# Recognition of a DUF4830 protein by a minibinder

The target is a DUF4830 domain-containing protein from Paenibacillus, and the starting design is a minibinder of 64 residues. All structures and binding effects described here are computed predictions, not measurements.

Target sequence: MKLKLFFIFMLVILVGCNEQKDEIVTELHKEQHINYLKDYGWSIDRFASDFKYAASSLESFKSHVNDIEELGQVDLAPYFDKEVIETGYILQEKTMTYNKIVGYILESDDEIIGGYLEFNHEAEQEDGTLEIDQTEISPMLHRKELGSNYPR

Starting design: MAIEVDAPIDPDDKEAIAAVRRILRENPDDPDGALKGLSRVLARFAPRKPGRVRLRDLLEGRLR

Co-folded model of the target and the binder:
């Protein structure tokens, strides 16, 4: 009896946590992303975007696919007939030139299939607004690889 | 829908909301251009605290 009550109580706690964990379920998915980016030396500052491509729709975004494949060096062709999720995170790290770095993670069937980096220079304009005036896309580089042949 | 886009957005950031709406308005027949514009705007305006609203709910009029 006590074991059944403990099990039922644990289930109720988990359900309540899951409701508050709408953001924590996102953060659990985010934990897999945290670890992926951490393996390349990057730290998440905050979540930026979630692009969910329905099955058989990704390849219609030809310019975007070309940028990811050619500049990001992620092979997307095996996944064109599948649902793909592209999640963007603002990273904590900055370079000499780029002050807003975005890590994008691509997933299909609950597996990470690749990632890439977008390096942005965000500058304040005379009217006080911020604008991005320089952007560069690269493969998912380890942070220690920056500075030689890669975004500085 | 061929693509579902979601992001945290500050409902009081009128510049961010206007930028999103402009990208959608200016690219009605160019999904590639709309995607690129949205990606840039969402990264630019990503709120520092967890978003209290999602872009999808704002555009569908679920918020006041």
């Amino acid at each position: 009896m006590k074991l059944k009550l403990f099990f039922i109580f644990m289930l109720v706690i988990l359900v309540g946590c899951n409701e508050q964990k709408d953001e924590i379920v996102t953060e659990l998915h985010k934990e897999q992303h945290i670890n992926y980016l951490k393996d390349y030396g990057w730290s998440i500052d905050r979540f930026a975007s979630d692009f969910k491509y329905a099955a058989s729709s990704l390849e219609s975004f030809k310019s975007h696919v070309n940028d990811i494949e050619e500049l990001g060096q992620v092979d997307l062709a095996p996944y064109f007939d599948k649902e793909v999720i592209e999640t963007g995170y603002i990273l904590q790290e900055k370079t000499m030139t780029y002050n807003k770095i975005v890590g994008y993670i691509l997933e299909s069937d609950d597996e990470i299939i690749g990632g890439y980096l977008e390096f942005n220079h965000e500058a304040e304009q005379e009217d006080g607004t911020l604008e991005i005036d320089q952007t560069e896309i690269s493969p998912m580089l380890h942070r220690k690889e920056l500075g030689s042949n890669y975004p500085r | 829908m061929a693509i579902e886009v979601d992001a945290p957005i500050d409902p009081d950031d009128k510049e961010a909301i206007a930028a999103v709406r402009r990208i959608l308005r200016e690219n009605p027949d160019d999904p590639d251009g709309a995607l690129k514009g949205l990606s840039r705007v969402l990264a630019r305006f990503a709120p520092r605290k967890p978003g209290r609203v999602r872009l999808r709910d704002l555009l569908e009029g679920r918020l006041r």

The binder's first strand pairs with a target strand, the backbones of E4 and D6 hydrogen bonding to target K52 and D50. Its second helix lies alongside. Binder I3, V5 and L35 together cover an aromatic patch formed by target F51, Y53 and F61, while binder D32 and K36 meet the target helix around S63.

## Round 1: I3E, V5K and R40L

Binder I3 rests on the aromatic patch, V5 touches target F51, and R40 grazes target I132. The triple mutant ranks far lower than the start and has no reliably predicted pose. Placing charges where hydrocarbon covered aromatic rings is a likely cause.

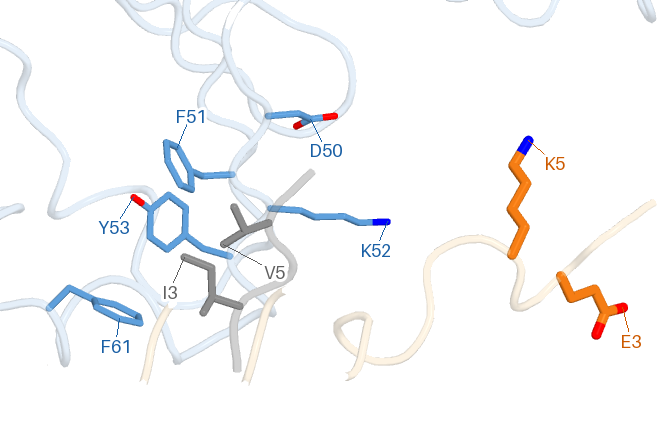
I3E and V5K, overlaid on the earlier pose near target F51, Y53 and F61, with old side chains gray, new ones orange and target residues blue. Only one of the repeated predictions is pictured each time, with dashes for its possible hydrogen bonds; the text goes by what most predictions agree on, which may be fewer bonds.

## Round 2: I3F and S39R

Binder I3, on the patch, becomes aromatic. S39, which touches target F51 and hydrogen bonds to target Y104, becomes arginine. This variant ranks higher and becomes the best design so far.

In a shifted pose, F3 meets all three rings of the patch. R39 lies against target F51, H64 and Y104, forms salt bridges with target E86 and E118, and hydrogen bonds to target Y116. Arginine plausibly suits this site because its long stem can cross rings to reach acids, though either mutation could supply the gain.

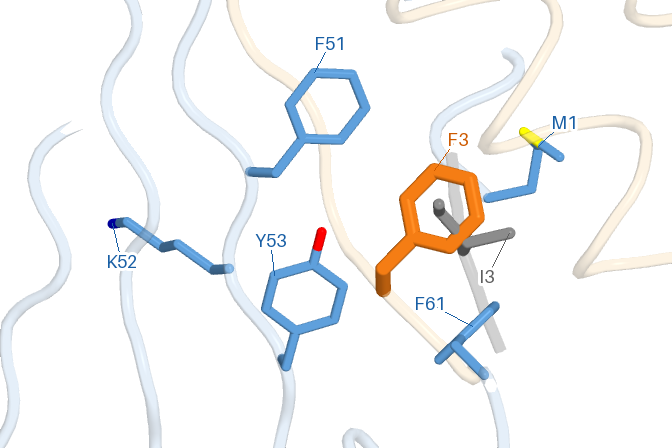
I3F beside target F51, Y53 and F61.

## Round 3: A2P and L42F

Binder A2 contacts target S57 and F61, and L42 sits on target S49 and F51. With both replaced, the design is expected to be a much weaker binder. The new residues keep those partners, but the pose moves, parting binder L38 from target F51 and binder R44 from target E131. The local contacts do not explain so large a fall.

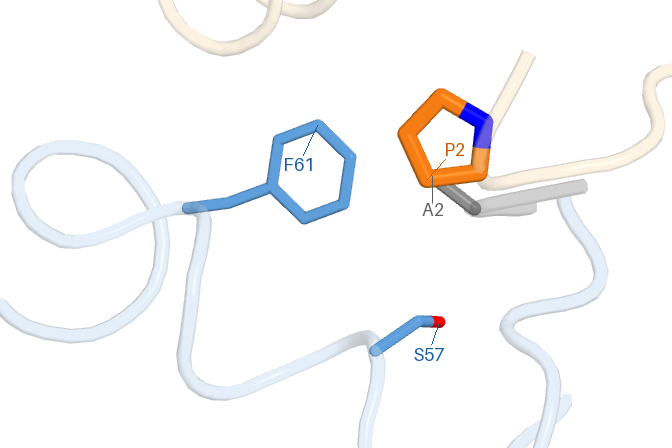
A2P beside target S57 and F61.

## Round 4: D6R and P8S

Binder D6 pairs with the backbone of target D50, and P8 leans on target F47. The mutant ranks lower, even though R6 gains a salt bridge to target D50 and S8 a backbone hydrogen bond to target A48. A shift in pose may offset these gains, since binder A46 loses its packing against target R46 and I90.

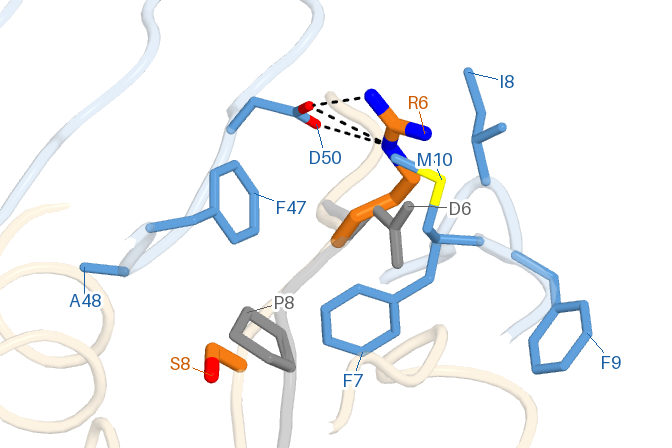
D6R and P8S near target F47, A48 and D50.

## Round 5: L58F and R62F

Neither L58, in the binder's third helix, nor R62, in the following loop, consistently touches the target. Making both phenylalanine gives a weaker predicted binder. The rings find no lasting partner and the pose moves, suggesting an indirect effect.

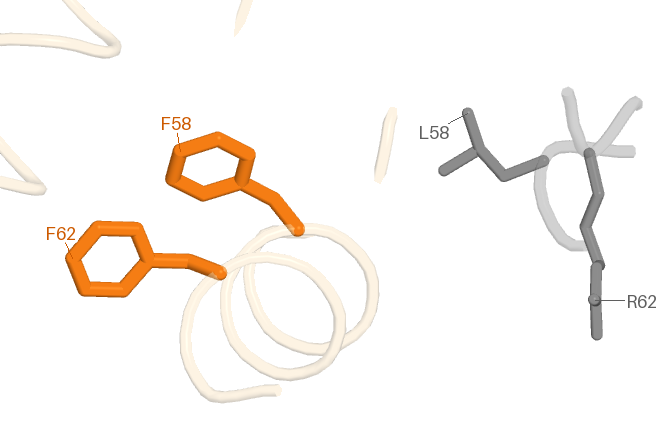
L58F and R62F, with the old binder overlaid on the new pose and no target residue near enough to draw.

## Round 6: A2P, D6R and P8S

These mutations recur together, at binder sites touching target S57 and F61, D50, and F47, respectively. The combination ranks lower. P2 keeps alanine's contacts, and R6 and S8 form the bonds seen in round 4. Binder A46 again loses packing, which may outweigh them.

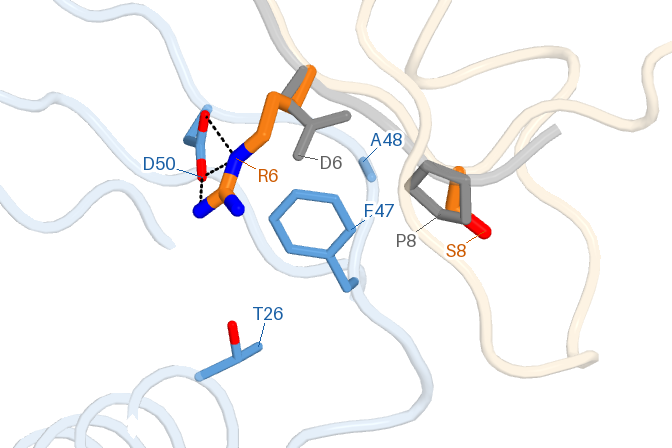
D6R and P8S with target T26, F47, A48 and D50.

## Round 7: I9F and A34R

Binder I9, in a loop, and A34, in the second helix, have no regular target partners. Their replacement is expected to weaken binding. The larger side chains also make no lasting contact, so the interface offers no clear explanation.

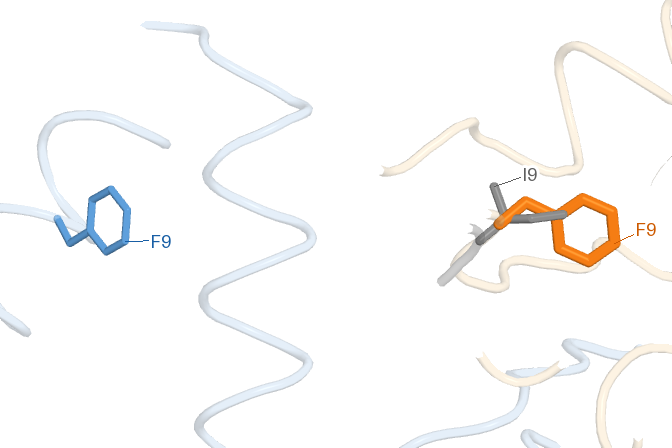
Binder I9F near target F9.

## Round 8: L42V, R48P and L63H

Binder L42 covers target S49 and F51, R48 lies near the similarly charged target R46, and L63 is outside the interface. The variant ranks far lower. V42 keeps its partners, P48 only brushes target R46, and binder A46 loses packing as the pose shifts. A shorter, branched side chain in the helix or a stiffer loop could be responsible.

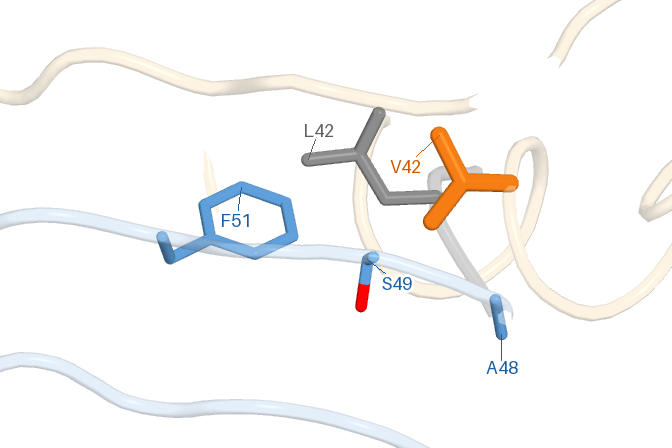
L42V beside target A48, S49 and F51.

## Round 9: A2P, P8S and P47S

Binder A2 touches target S57 and F61, P8 touches target F47, and the backbone of P47 hydrogen bonds to target R46. The result is expected to be a stronger binder, and all three mutations join the best design so far.

P2 stays on target F61, while S47 only skims the surface. S8 hydrogen bonds to the backbone of target F47 and A48, and the retained D6 gains a salt bridge to target K52. Serine has the backbone NH that proline lacks and may extend the strand pairing, but its contribution is not isolated.

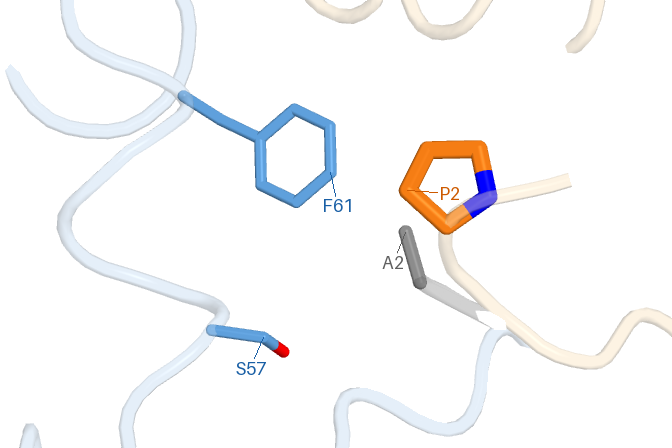
A2P with target S57 and F61.

## Round 10: D6R, V41A and L42F

Binder D6 now sits near both target K52 and the like-charged D50. V41 has no regular partner, and L42 rests on target S49 and F51. The ranking is essentially unchanged, and the mutations are not kept. R6 trades the salt bridge to target K52 for bridges to target E27 and D50, perhaps an even exchange. F42 keeps leucine's partners, so phenylalanine is tolerable in this setting.

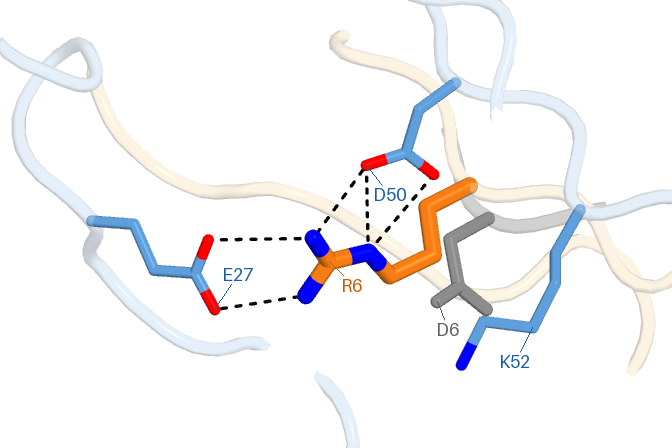
D6R among target E27, D50 and K52.

## Round 11: V5A, D6R and L63I

Binder V5 touches target F51, D6 engages target D50 and K52, and L63 makes no lasting contact. This variant ranks about level with the best design so far, which stays. A5 still reaches target F51 and R6 pairs with target D50, suggesting some latitude in side chains while the strand remains paired.

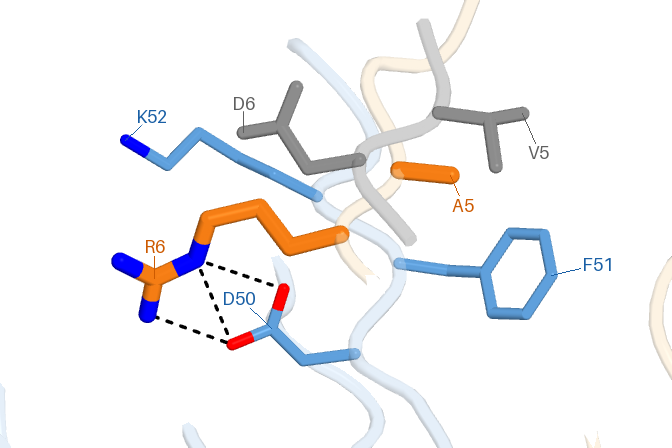
D6R and V5A beside target D50, F51 and K52.

## Round 12: V5I, L35E and R48S

Binder V5 meets target F51, L35 nestles against the aromatic patch and target H64, and R48 forms a salt bridge with target D45. Predicted binding weakens. E35 hydrogen bonds to target Y53 and H64, but brings a negative charge among rings and close to target E86, probably at a cost. S48 also gives up the salt bridge.

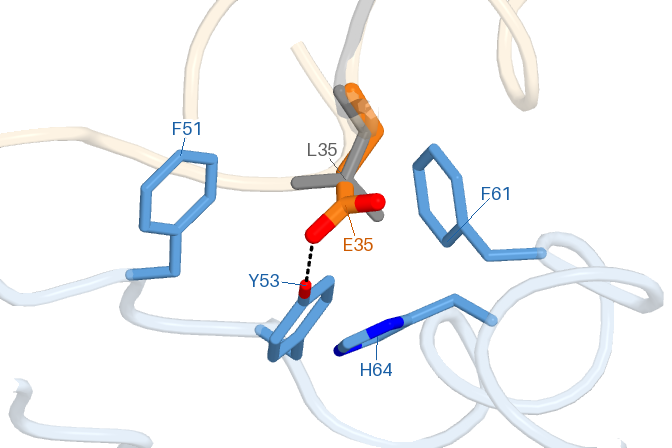
L35E among target F51, Y53, F61 and H64.

## Round 13: L42H and A46E

Binder L42 lies on target S49 and F51, while A46 fits against target A48 and I90. The double mutant ranks far lower. E46 forms salt bridges with target R46 and K100, but the pose shifts: binder E4 pairs with target A54 instead of K52, and F3 leaves target F51. The new bridges apparently cannot repay the disturbed fit.

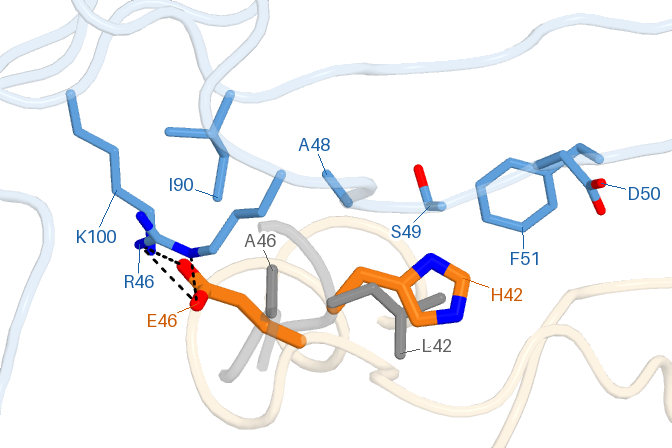
A46E and L42H near target R46, F51, I90 and K100.

## Round 14: P2W, L38G and P50W

Binder P2 touches target F61, L38 touches target F51, and P50 has no regular partner. The mutant is expected to be a weaker binder. W2 makes backbone hydrogen bonds to target A54 and S57, but the packing at both 2 and 38 disappears. Glycine may also loosen the helix.

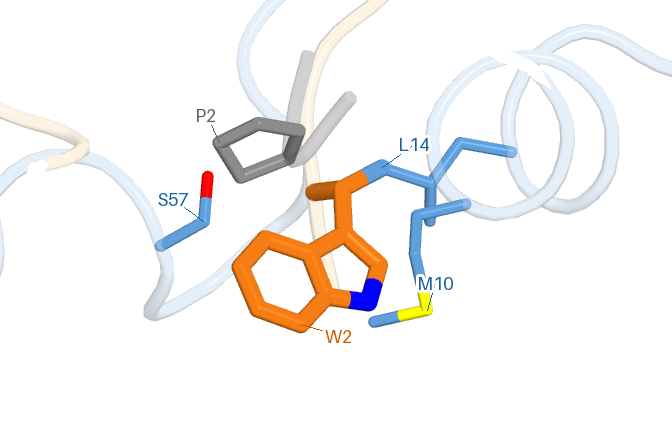
P2W near target M10, L14 and S57, with the old binder overlaid on the new pose.

## Round 15: D32A, R40M and L42H

Binder D32 hydrogen bonds to the backbone of target S63 and H64, R40 grazes target I132, and L42 covers target S49 and F51. Together the mutations rank much lower. A32 cannot make those bonds, binder K36 loses target S63 and D67, and H42 leaves target F51. The helix probably suffers from losing its grip in separate places.

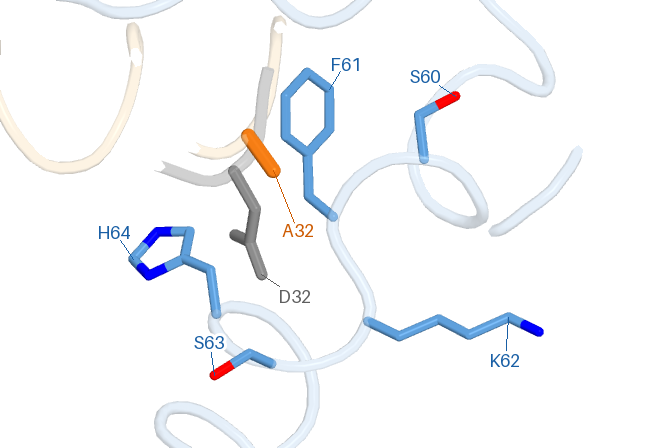
D32A beside target F61, S63 and H64.

## Round 16: S8P, R39S and A43V

Binder S8 bonds to the target backbone, R39 reaches target E86 and E118, and the backbone of A43 bonds to target K100. Reverting the first two while enlarging the third lowers the rank. V43 adds packing against target K100 and V102, which seems too little to replace the lost hydrogen bonds and salt bridges.

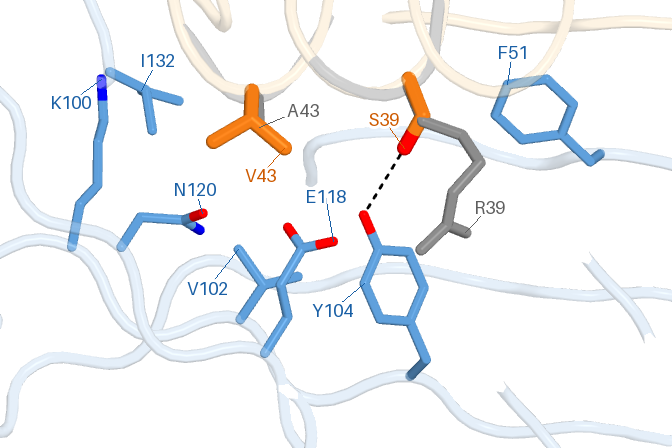
R39S and A43V near target F51, K100, V102, Y104 and E118.

## Round 17: D6R and L42F

Binder D6, beside target D50 and K52, and L42, on target S49 and F51, now change without V41A. Expected binding is about the same, and the pair is not adopted. R6 forms a salt bridge with target D50, and F42 retains leucine's partners. The match with round 10 suggests that V41A matters little.

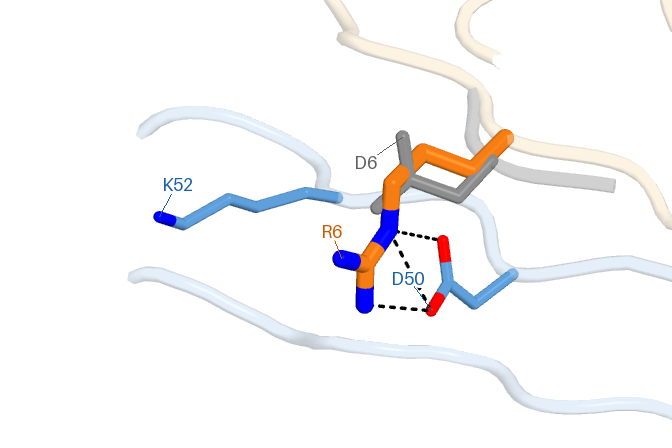
D6R beside target D50 and K52.

## Round 18: D6N, A7L and A46V

Binder D6 engages target D50 and K52, A7 skims target F47 to S49, and A46 contacts target R46, A48 and I90. A far weaker binder is predicted. N6 preserves the backbone pairing and L7 reaches target F51, but binder L42 loses that ring and V46 keeps only target A48. Crowding at the former alanine sites is a plausible cause.

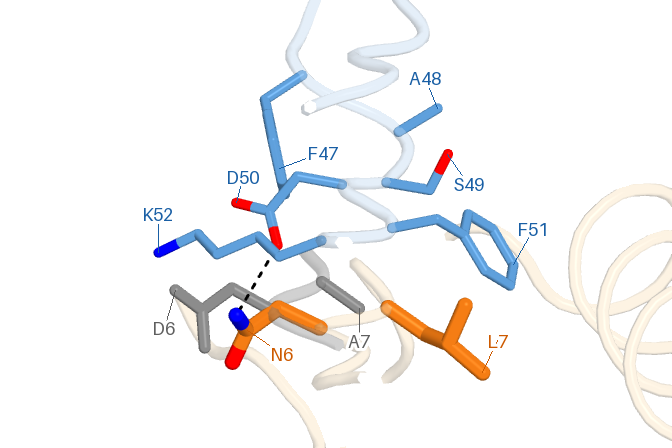
D6N and A7L along target F47 to K52.

## The resulting design

The best design overall comes from round 9 and carries A2P, I3F, P8S, S39R and P47S. It ranks far higher than the start, and its interface is predicted with confidence.

Final design: MPFEVDASIDPDDKEAIAAVRRILRENPDDPDGALKGLRRVLARFASRKPGRVRLRDLLEGRLR

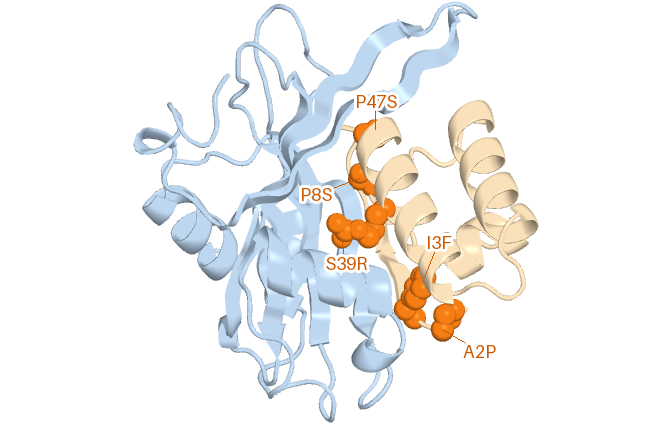
The final complex, with the target pale blue, the binder pale orange and side chains that differ from the start as orange spheres.

## What the target wants from a binder

The predictions favor a strand paired with target D50 and K52, extended to target A48 by serine at binder position 8. They favor nonpolar cover for target F51, Y53 and F61, supplied by binder F3, V5, L35, L38 and L42. Around this core, the preferred design has aspartate at 32 for the target helix backbone, lysine at 36 for target D67, and arginine at 39 for target E86 and E118.

Because mutations come in groups, warnings about single positions are inferences. The predictions disfavor variants with charges at binder 3, 5 or 35, glycine at 38, histidine or valine at 42, or larger side chains replacing the alanines at 7 and 46. An added salt bridge is no assurance of stronger predicted binding, particularly when existing packing is lost along the way.